# A helical minibinder against a Ruminobacter SHOCT-like protein

The binder covers a mostly helical surface of a SHOCT-like domain-containing protein from Ruminobacter. Leucine, valine and isoleucine side chains give this surface a hydrophobic patch, bordered by glutamines, a tyrosine and several charged residues. All structures and binding effects described here are predicted by computation, not measured.

Target sequence: MNELMTAPTTDEIIRNAQYHQAQRVVELLLSKGLITPVEYEKITDINRMTYHPFLEEILPKQVDISVD

Starting binder: SEETERRIEAIQEVKEEFVEEVEDLTLEQIENLARTIRENIRSIQENSEGLSPRVRRIAILVLRLMLRYLEKLEEELEEEEEEEEED

Folding the sequences together gives this model.
Amino acid sequence: MNELMTAPTTDEIIRNAQYHQAQRVVELLLSKGLITPVEYEKITDINRMTYHPFLEEILPKQVDISVD
Amino acid sequence: SEETERRIEAIQEVKEEFVEEVEDLTLEQIENLARTIRENIRSIQENSEGLSPRVRRIAILVLRLMLRYLEKLEEELEEEEEEEEED
């Protein structure tokens, strides 16, 4: 709750971007049938533990730039 | 076998789509992505208790292919920058 009311630090922004970079690979694996949805979720759990994202899905064009 | 051929084709498709996604990146962006992929490989190797051996190997294989491509691209872009500086 309180974390949603504060601006992310530079480290948090970097880790969040790294998470989404890693998730692009997992999405490709799923889309090409190399892994199943259950396996997708298991790898996603590893990525969440690794990068600690604060925004797990990047909204396309609706993310306003309010980074200080 | 047919299953093996299908898997190879899918891996090639993943590589082709990745190549397209990174085609317009700058050298700095490519370096950052390679660093992320190296960390991702390490993380999966260290935290794969919930993954089957098959899935772990596929994920790491694909990540290593992507990393090799990025490293090749880094070398090509660094060579192009050196040539421009000579002029």

The binder has three helices. Helix 1 lies against target Leu28, Lys32 and Leu34, while helix 2 meets target Gln18, Gln21 and the stretch from Asn47 to Tyr51. The following loop rests on target Lys42, Ile43 and Ile46, and helix 3 reaches target Val25, Leu29, Leu34 and Glu39. Each mutant is made from the running best and compared with it, beginning with this design.

## Charged and polar contacts

The first mutant has aspartate in place of binder Glu17 and methionine in place of binder Glu39. Glu17, on helix 1, rests on target Leu28 and forms a salt bridge with Lys32; Glu39, on helix 2, only grazes target Gln18 and Tyr51. The modelled interaction gets weaker, so neither edit is kept. Asp17 holds the salt bridge but leaves Leu28, and Met39 settles against Tyr51. Elsewhere, binder Glu13 gains a salt bridge to Lys32, and binder Thr36 loses its hydrogen bond to target Gln21. This pair alone cannot show which edit is responsible.

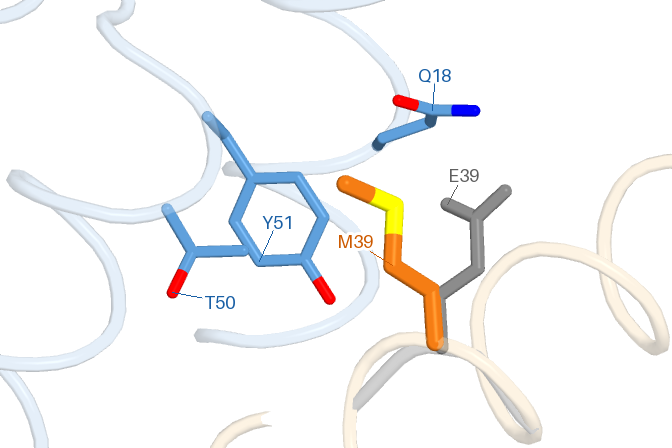
Methionine (orange) in place of binder Glu39 (gray), with target Gln18, Thr50 and Tyr51 in blue. In every panel, a dashed line is a polar contact in that particular model; only those that persist from model to model count as bonds in the text.

Next come arginine in place of binder Ala10 and histidine in place of binder Arg54. Ala10 touches target Leu34, while Arg54, on helix 3, hydrogen-bonds to that leucine's backbone and pairs with target Glu39. This mutant comes out far behind in the prediction, with no reliable placement on the target. Histidine is probably too short and too weakly charged to do both of arginine's jobs, though the bulk at position 10 may also matter.

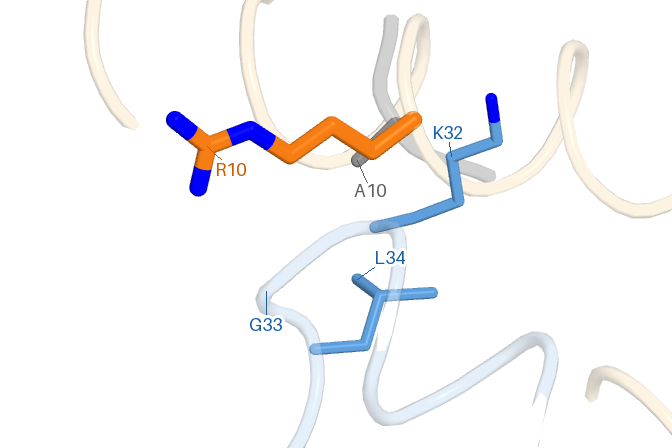
Arginine in place of binder Ala10, beside target Lys32, Gly33 and Leu34.

Aspartate in place of binder Glu17, the partner of target Leu28 and Lys32, is now combined with proline in place of binder Glu85, which has no lasting target contact. The modelled interaction gets much weaker. Again the Leu28 contact goes, and both Asp17 and binder Glu13 pair with Lys32. Pro85 makes no steady contact either, although proline could fray the end of helix 3.

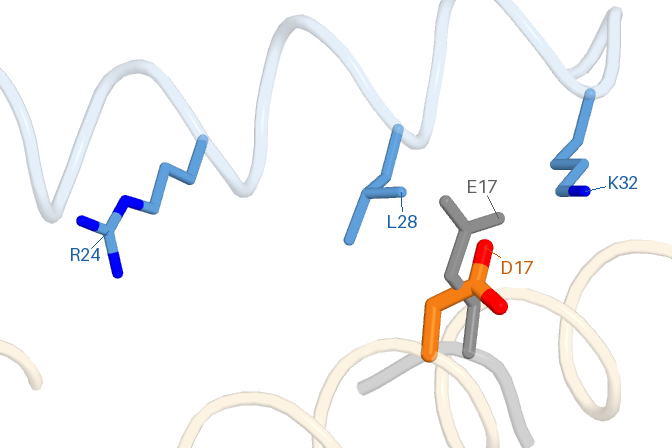
Aspartate in place of binder Glu17, with target Arg24, Leu28 and Lys32.

## Helix 2 and the flanking helices

Binder Asn40, on helix 2, hydrogen-bonds to target Asn47 and makes a backbone hydrogen bond with target Tyr51. With methionine in its place, the design comes out behind in the prediction. Met40 lies against target Ala22 and Val25, but both hydrogen bonds disappear and binder Leu63 loses Val25. The long side chain seems to give up polar contacts for a surface that helix 3 already covers.

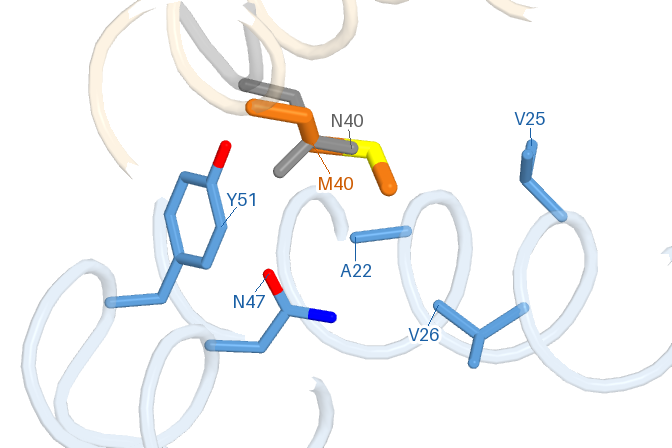
Methionine in place of binder Asn40, among target Ala22, Val25, Val26, Asn47 and Tyr51.

Another mutant carries alanine in place of binder Leu33, which leans on target Gln21, and asparagine in place of the binder's terminal Asp87, which has no regular target partner. The modelled interaction becomes much weaker. Ala33 hardly reaches Gln21, binder Thr36 loses its hydrogen bond to that glutamine, and binder Asn40 loses its backbone bond with target Tyr51. Leucine may help seat helix 2, though the terminal edit is not ruled out here.

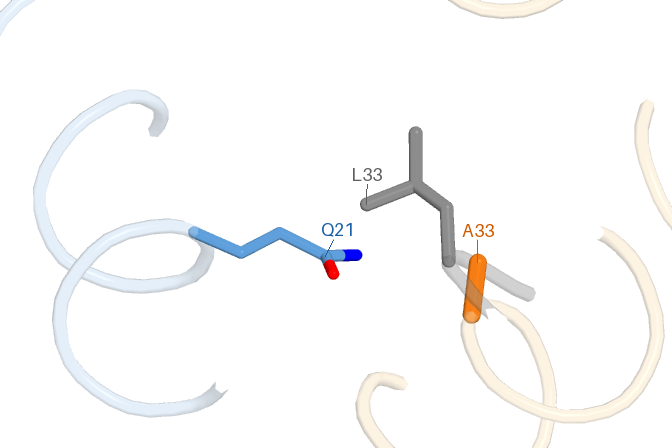
Alanine in place of binder Leu33, next to target Gln21.

Glutamine in place of binder Glu39 comes together with aspartate in place of binder Arg54. The glutamate skims target Gln18 and Tyr51; the arginine holds the target's Leu34 backbone and Glu39 side chain. The pair falls far behind in the prediction, and no dependable complex emerges. A negative charge facing target Glu39 is a plausible cause, but neither replacement of Arg54 is seen on its own.

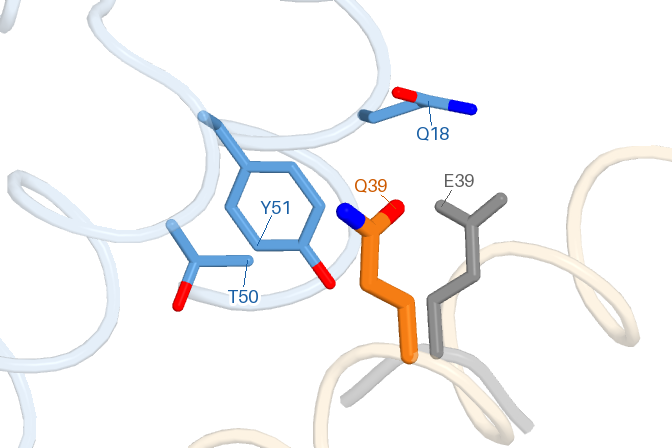
Glutamine in place of binder Glu39, with target Gln18, Thr50 and Tyr51.

The next edits are serine in place of binder Asn40, which bonds to target Asn47 and Tyr51, and alanine in place of binder Met66, which covers target Val25 from helix 3. The modelled interaction gets far weaker, and the binder's position becomes uncertain. Shortening both side chains may leave the interface underfilled, though their effects cannot be separated.

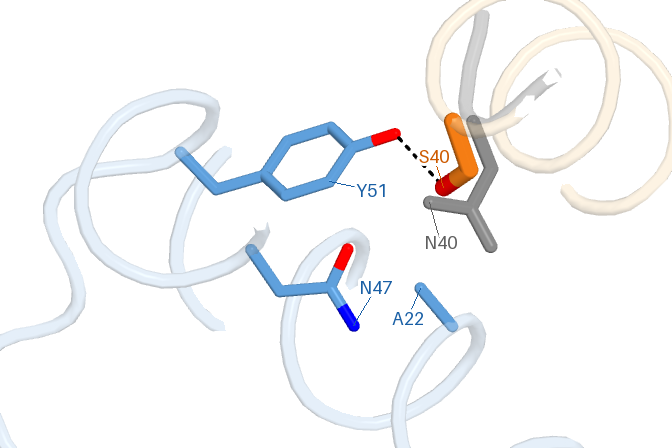
Serine in place of binder Asn40, near target Ala22, Asn47 and Tyr51.

Leucine in place of binder Thr36 is paired with tryptophan in place of binder Met66. Thr36 touches target Gln18, hydrogen-bonds to Gln21 and makes a backbone bond with Tyr51, while Met66 sits on target Val25. In the prediction this mutant ends up far behind, without a convincing bound arrangement. Leucine lacks threonine's hydroxyl and tryptophan is bulky and rigid, so either could spoil the fit.

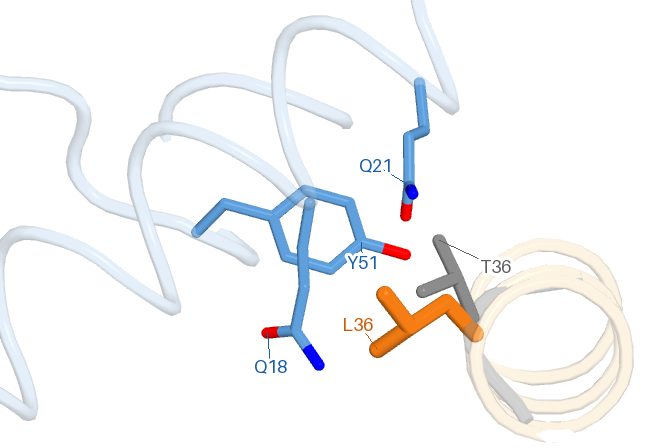
Leucine in place of binder Thr36, overlaid on the earlier design's pose, with target Gln18, Gln21 and Tyr51.

## Around target Lys32

Aspartate in place of binder Glu17 now appears alone, at the contact with target Leu28 and Lys32. The modelled interaction is much weaker. Asp17 still pairs with Lys32, and binder Glu13 gains a salt bridge there too, but the packing against Leu28 is gone. Since the charge is unchanged, glutamate's extra methylene probably matters for its reach and hydrophobic contact.

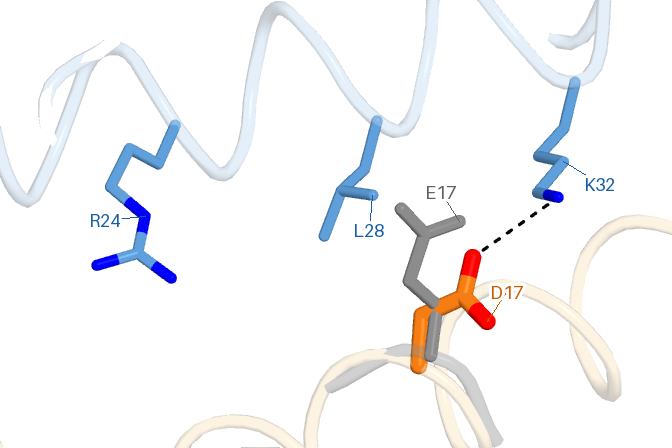
Target Arg24, Leu28 and Lys32 around aspartate in place of binder Glu17.

Alanine then goes in place of both binder Glu13, which lies along target Lys32, and binder Asn40, the partner of target Asn47 and Tyr51. The design comes out far behind in the prediction. It cannot be placed with confidence, so the loss of polar side chains on two helices is only a possible explanation.

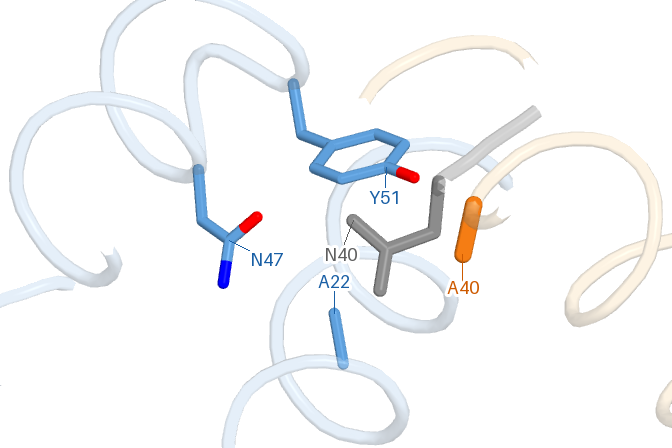
Alanine in place of binder Asn40, with target Ala22, Asn47 and Tyr51.

## Around target Gln21 and Tyr51

Methionine in place of binder Glu39, which brushes target Gln18 and Tyr51, returns alongside valine in place of binder Leu77, a helix 3 residue with no persistent target contact. The modelled interaction gets weaker. Met39 rests on target Thr50 and Tyr51, and binder Glu13 pairs with target Lys32, so the contacts do not explain the loss. Valine's poorer helix propensity might contribute.

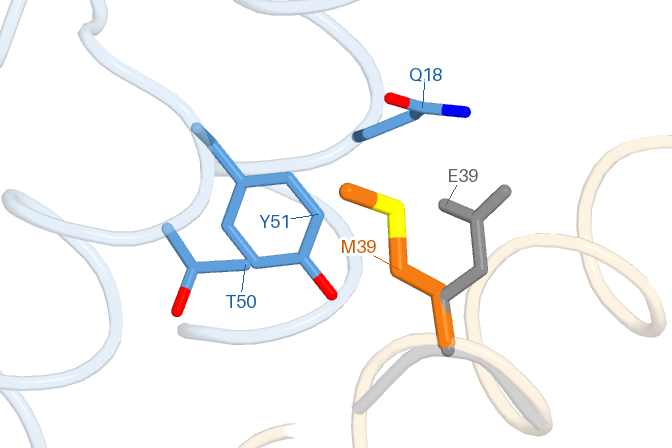
Methionine in place of binder Glu39, beside target Gln18, Thr50 and Tyr51.

Alanine in place of binder Leu33, the residue leaning on target Gln21, is next made by itself. It lands far behind in the prediction, with no trustworthy docking. This edit alone is therefore enough for a large loss, presumably because leucine's bulk supports the contact, the binder's own fold, or both.

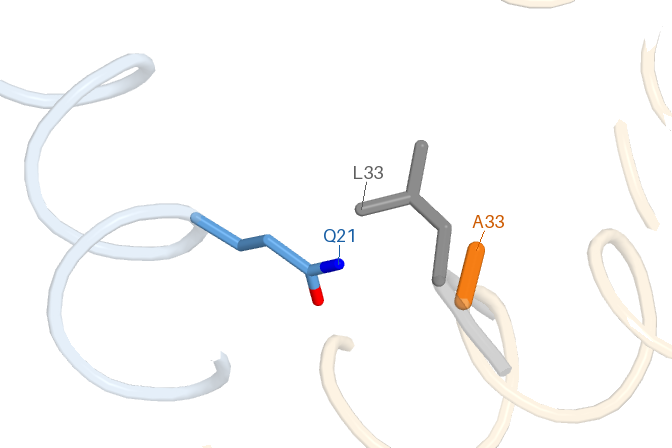
Target Gln21 and alanine in place of binder Leu33.

Threonine in place of binder Asn40 again changes the residue bonded to target Asn47 and Tyr51. The modelled interaction gets much stronger, and this mutant replaces the starting design as the running best. Thr40 gives up Asn47, keeps the backbone bond with Tyr51 and adds another hydrogen bond to that tyrosine. A compact, branched side chain with a hydroxyl seems to suit the site. Methionine and alanine lack the hydroxyl and serine lacks the methyl group, although the alanine and serine mutants each carry a second edit.

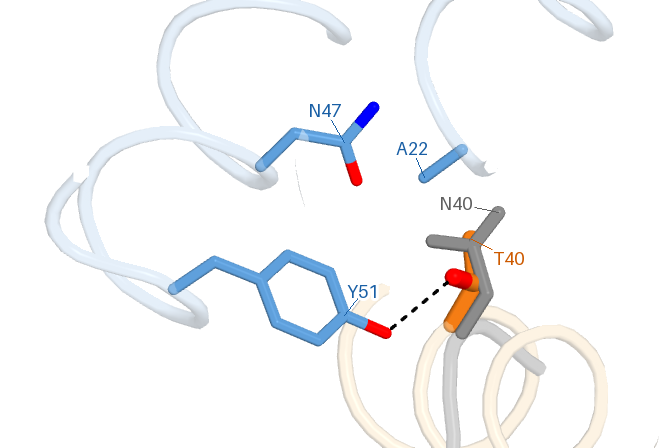
Threonine in place of binder Asn40, with target Ala22, Asn47 and Tyr51.

With Thr40 carried forward, the next mutant has glutamine in place of binder Asn32, which scarcely reaches target Gln21, and alanine in place of binder Val55, which touches target Glu39. It comes out ahead in the prediction, and both edits join the running best. Gln32 hydrogen-bonds to Gln21, Ala55 still touches Glu39, and binder Ser52 gains a hydrogen bond to that glutamate, while binder Ala10 loses a contact with target Lys32. The gain could come from longer reach on helix 2, extra room near the loop, or both.

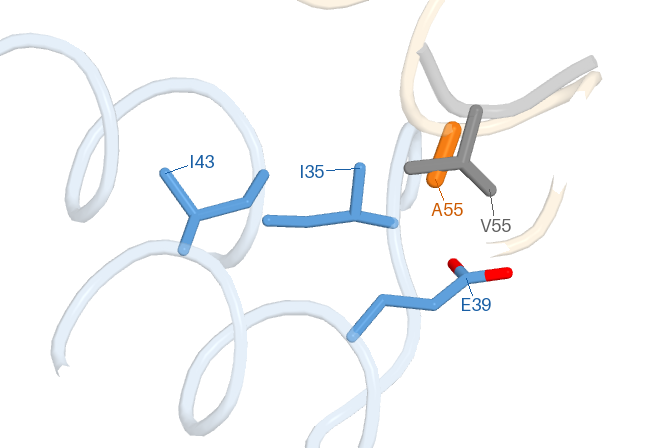
Alanine in place of binder Val55, near target Ile35, Glu39 and Ile43.

## The hydrophobic patch at target Val25 and Leu34

On helix 3, valine goes in place of both binder Ile58, which contacts target Leu34, and binder Leu63, which contacts target Val25. The modelled interaction gets much weaker, and the edits are dropped. Val58 keeps Leu34, but Val63 only skims Val25. New contacts from binder Ile44 to target Ile43 and from binder Leu51 to target Lys32 do not compensate. Thinner packing over Val25 is a likely cause, though neither edit is isolated.

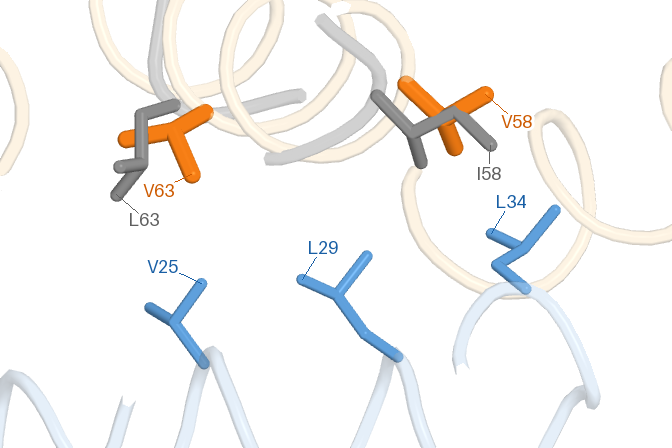
Valines in place of binder Ile58 and Leu63, with target Val25, Leu29 and Leu34.

Lysine in place of binder Ala10 changes a helix 1 contact with target Leu34. The prediction is about level, and the running best keeps its alanine. Lys10 lies against target Lys32 and Leu34, while binder Ile58 loses Leu34, so the gain and loss may cancel.

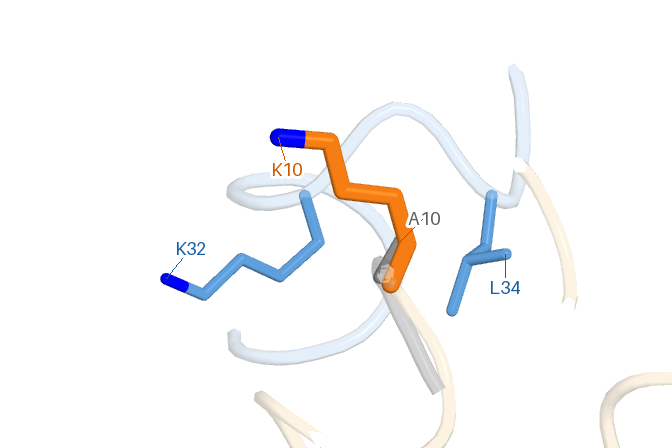
Lysine in place of binder Ala10, beside target Lys32 and Leu34.

## The whole interface

The best design has glutamine in place of Asn32, threonine in place of Asn40 and alanine in place of Val55. It comes out far ahead of the start in the prediction, and its interface is modelled with confidence.

Final binder: SEETERRIEAIQEVKEEFVEEVEDLTLEQIEQLARTIRETIRSIQENSEGLSPRARRIAILVLRLMLRYLEKLEEELEEEEEEEEED

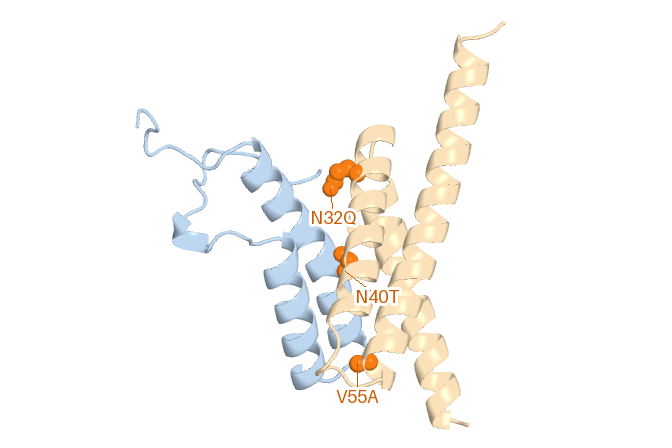
The final complex, with the target pale blue, the binder pale orange and the side chains that differ from the start as orange spheres.

On binder helix 2, the predictions favor threonine at 40 to bond with target Tyr51, and leucine's bulk at 33 beside target Gln21. On helix 1 they favor glutamate at 17, long enough to cover target Leu28 while pairing with Lys32. Single edits support all three choices. Binder Gln32 and Ala55 are favored as a pair, and position 10 accepts alanine or lysine.

Less directly, the predictions favor keeping binder Arg54 opposite target Glu39, binder Thr36 among the target's glutamines, and the hydrophobic binder Leu63 and Met66 over target Val25; the evidence for these comes from combined edits. They argue against shortening binder residues 17 and 33 or putting methionine at 40 and, more tentatively, against removing the positive charge at 54 or resizing the side chains that cover target Val25.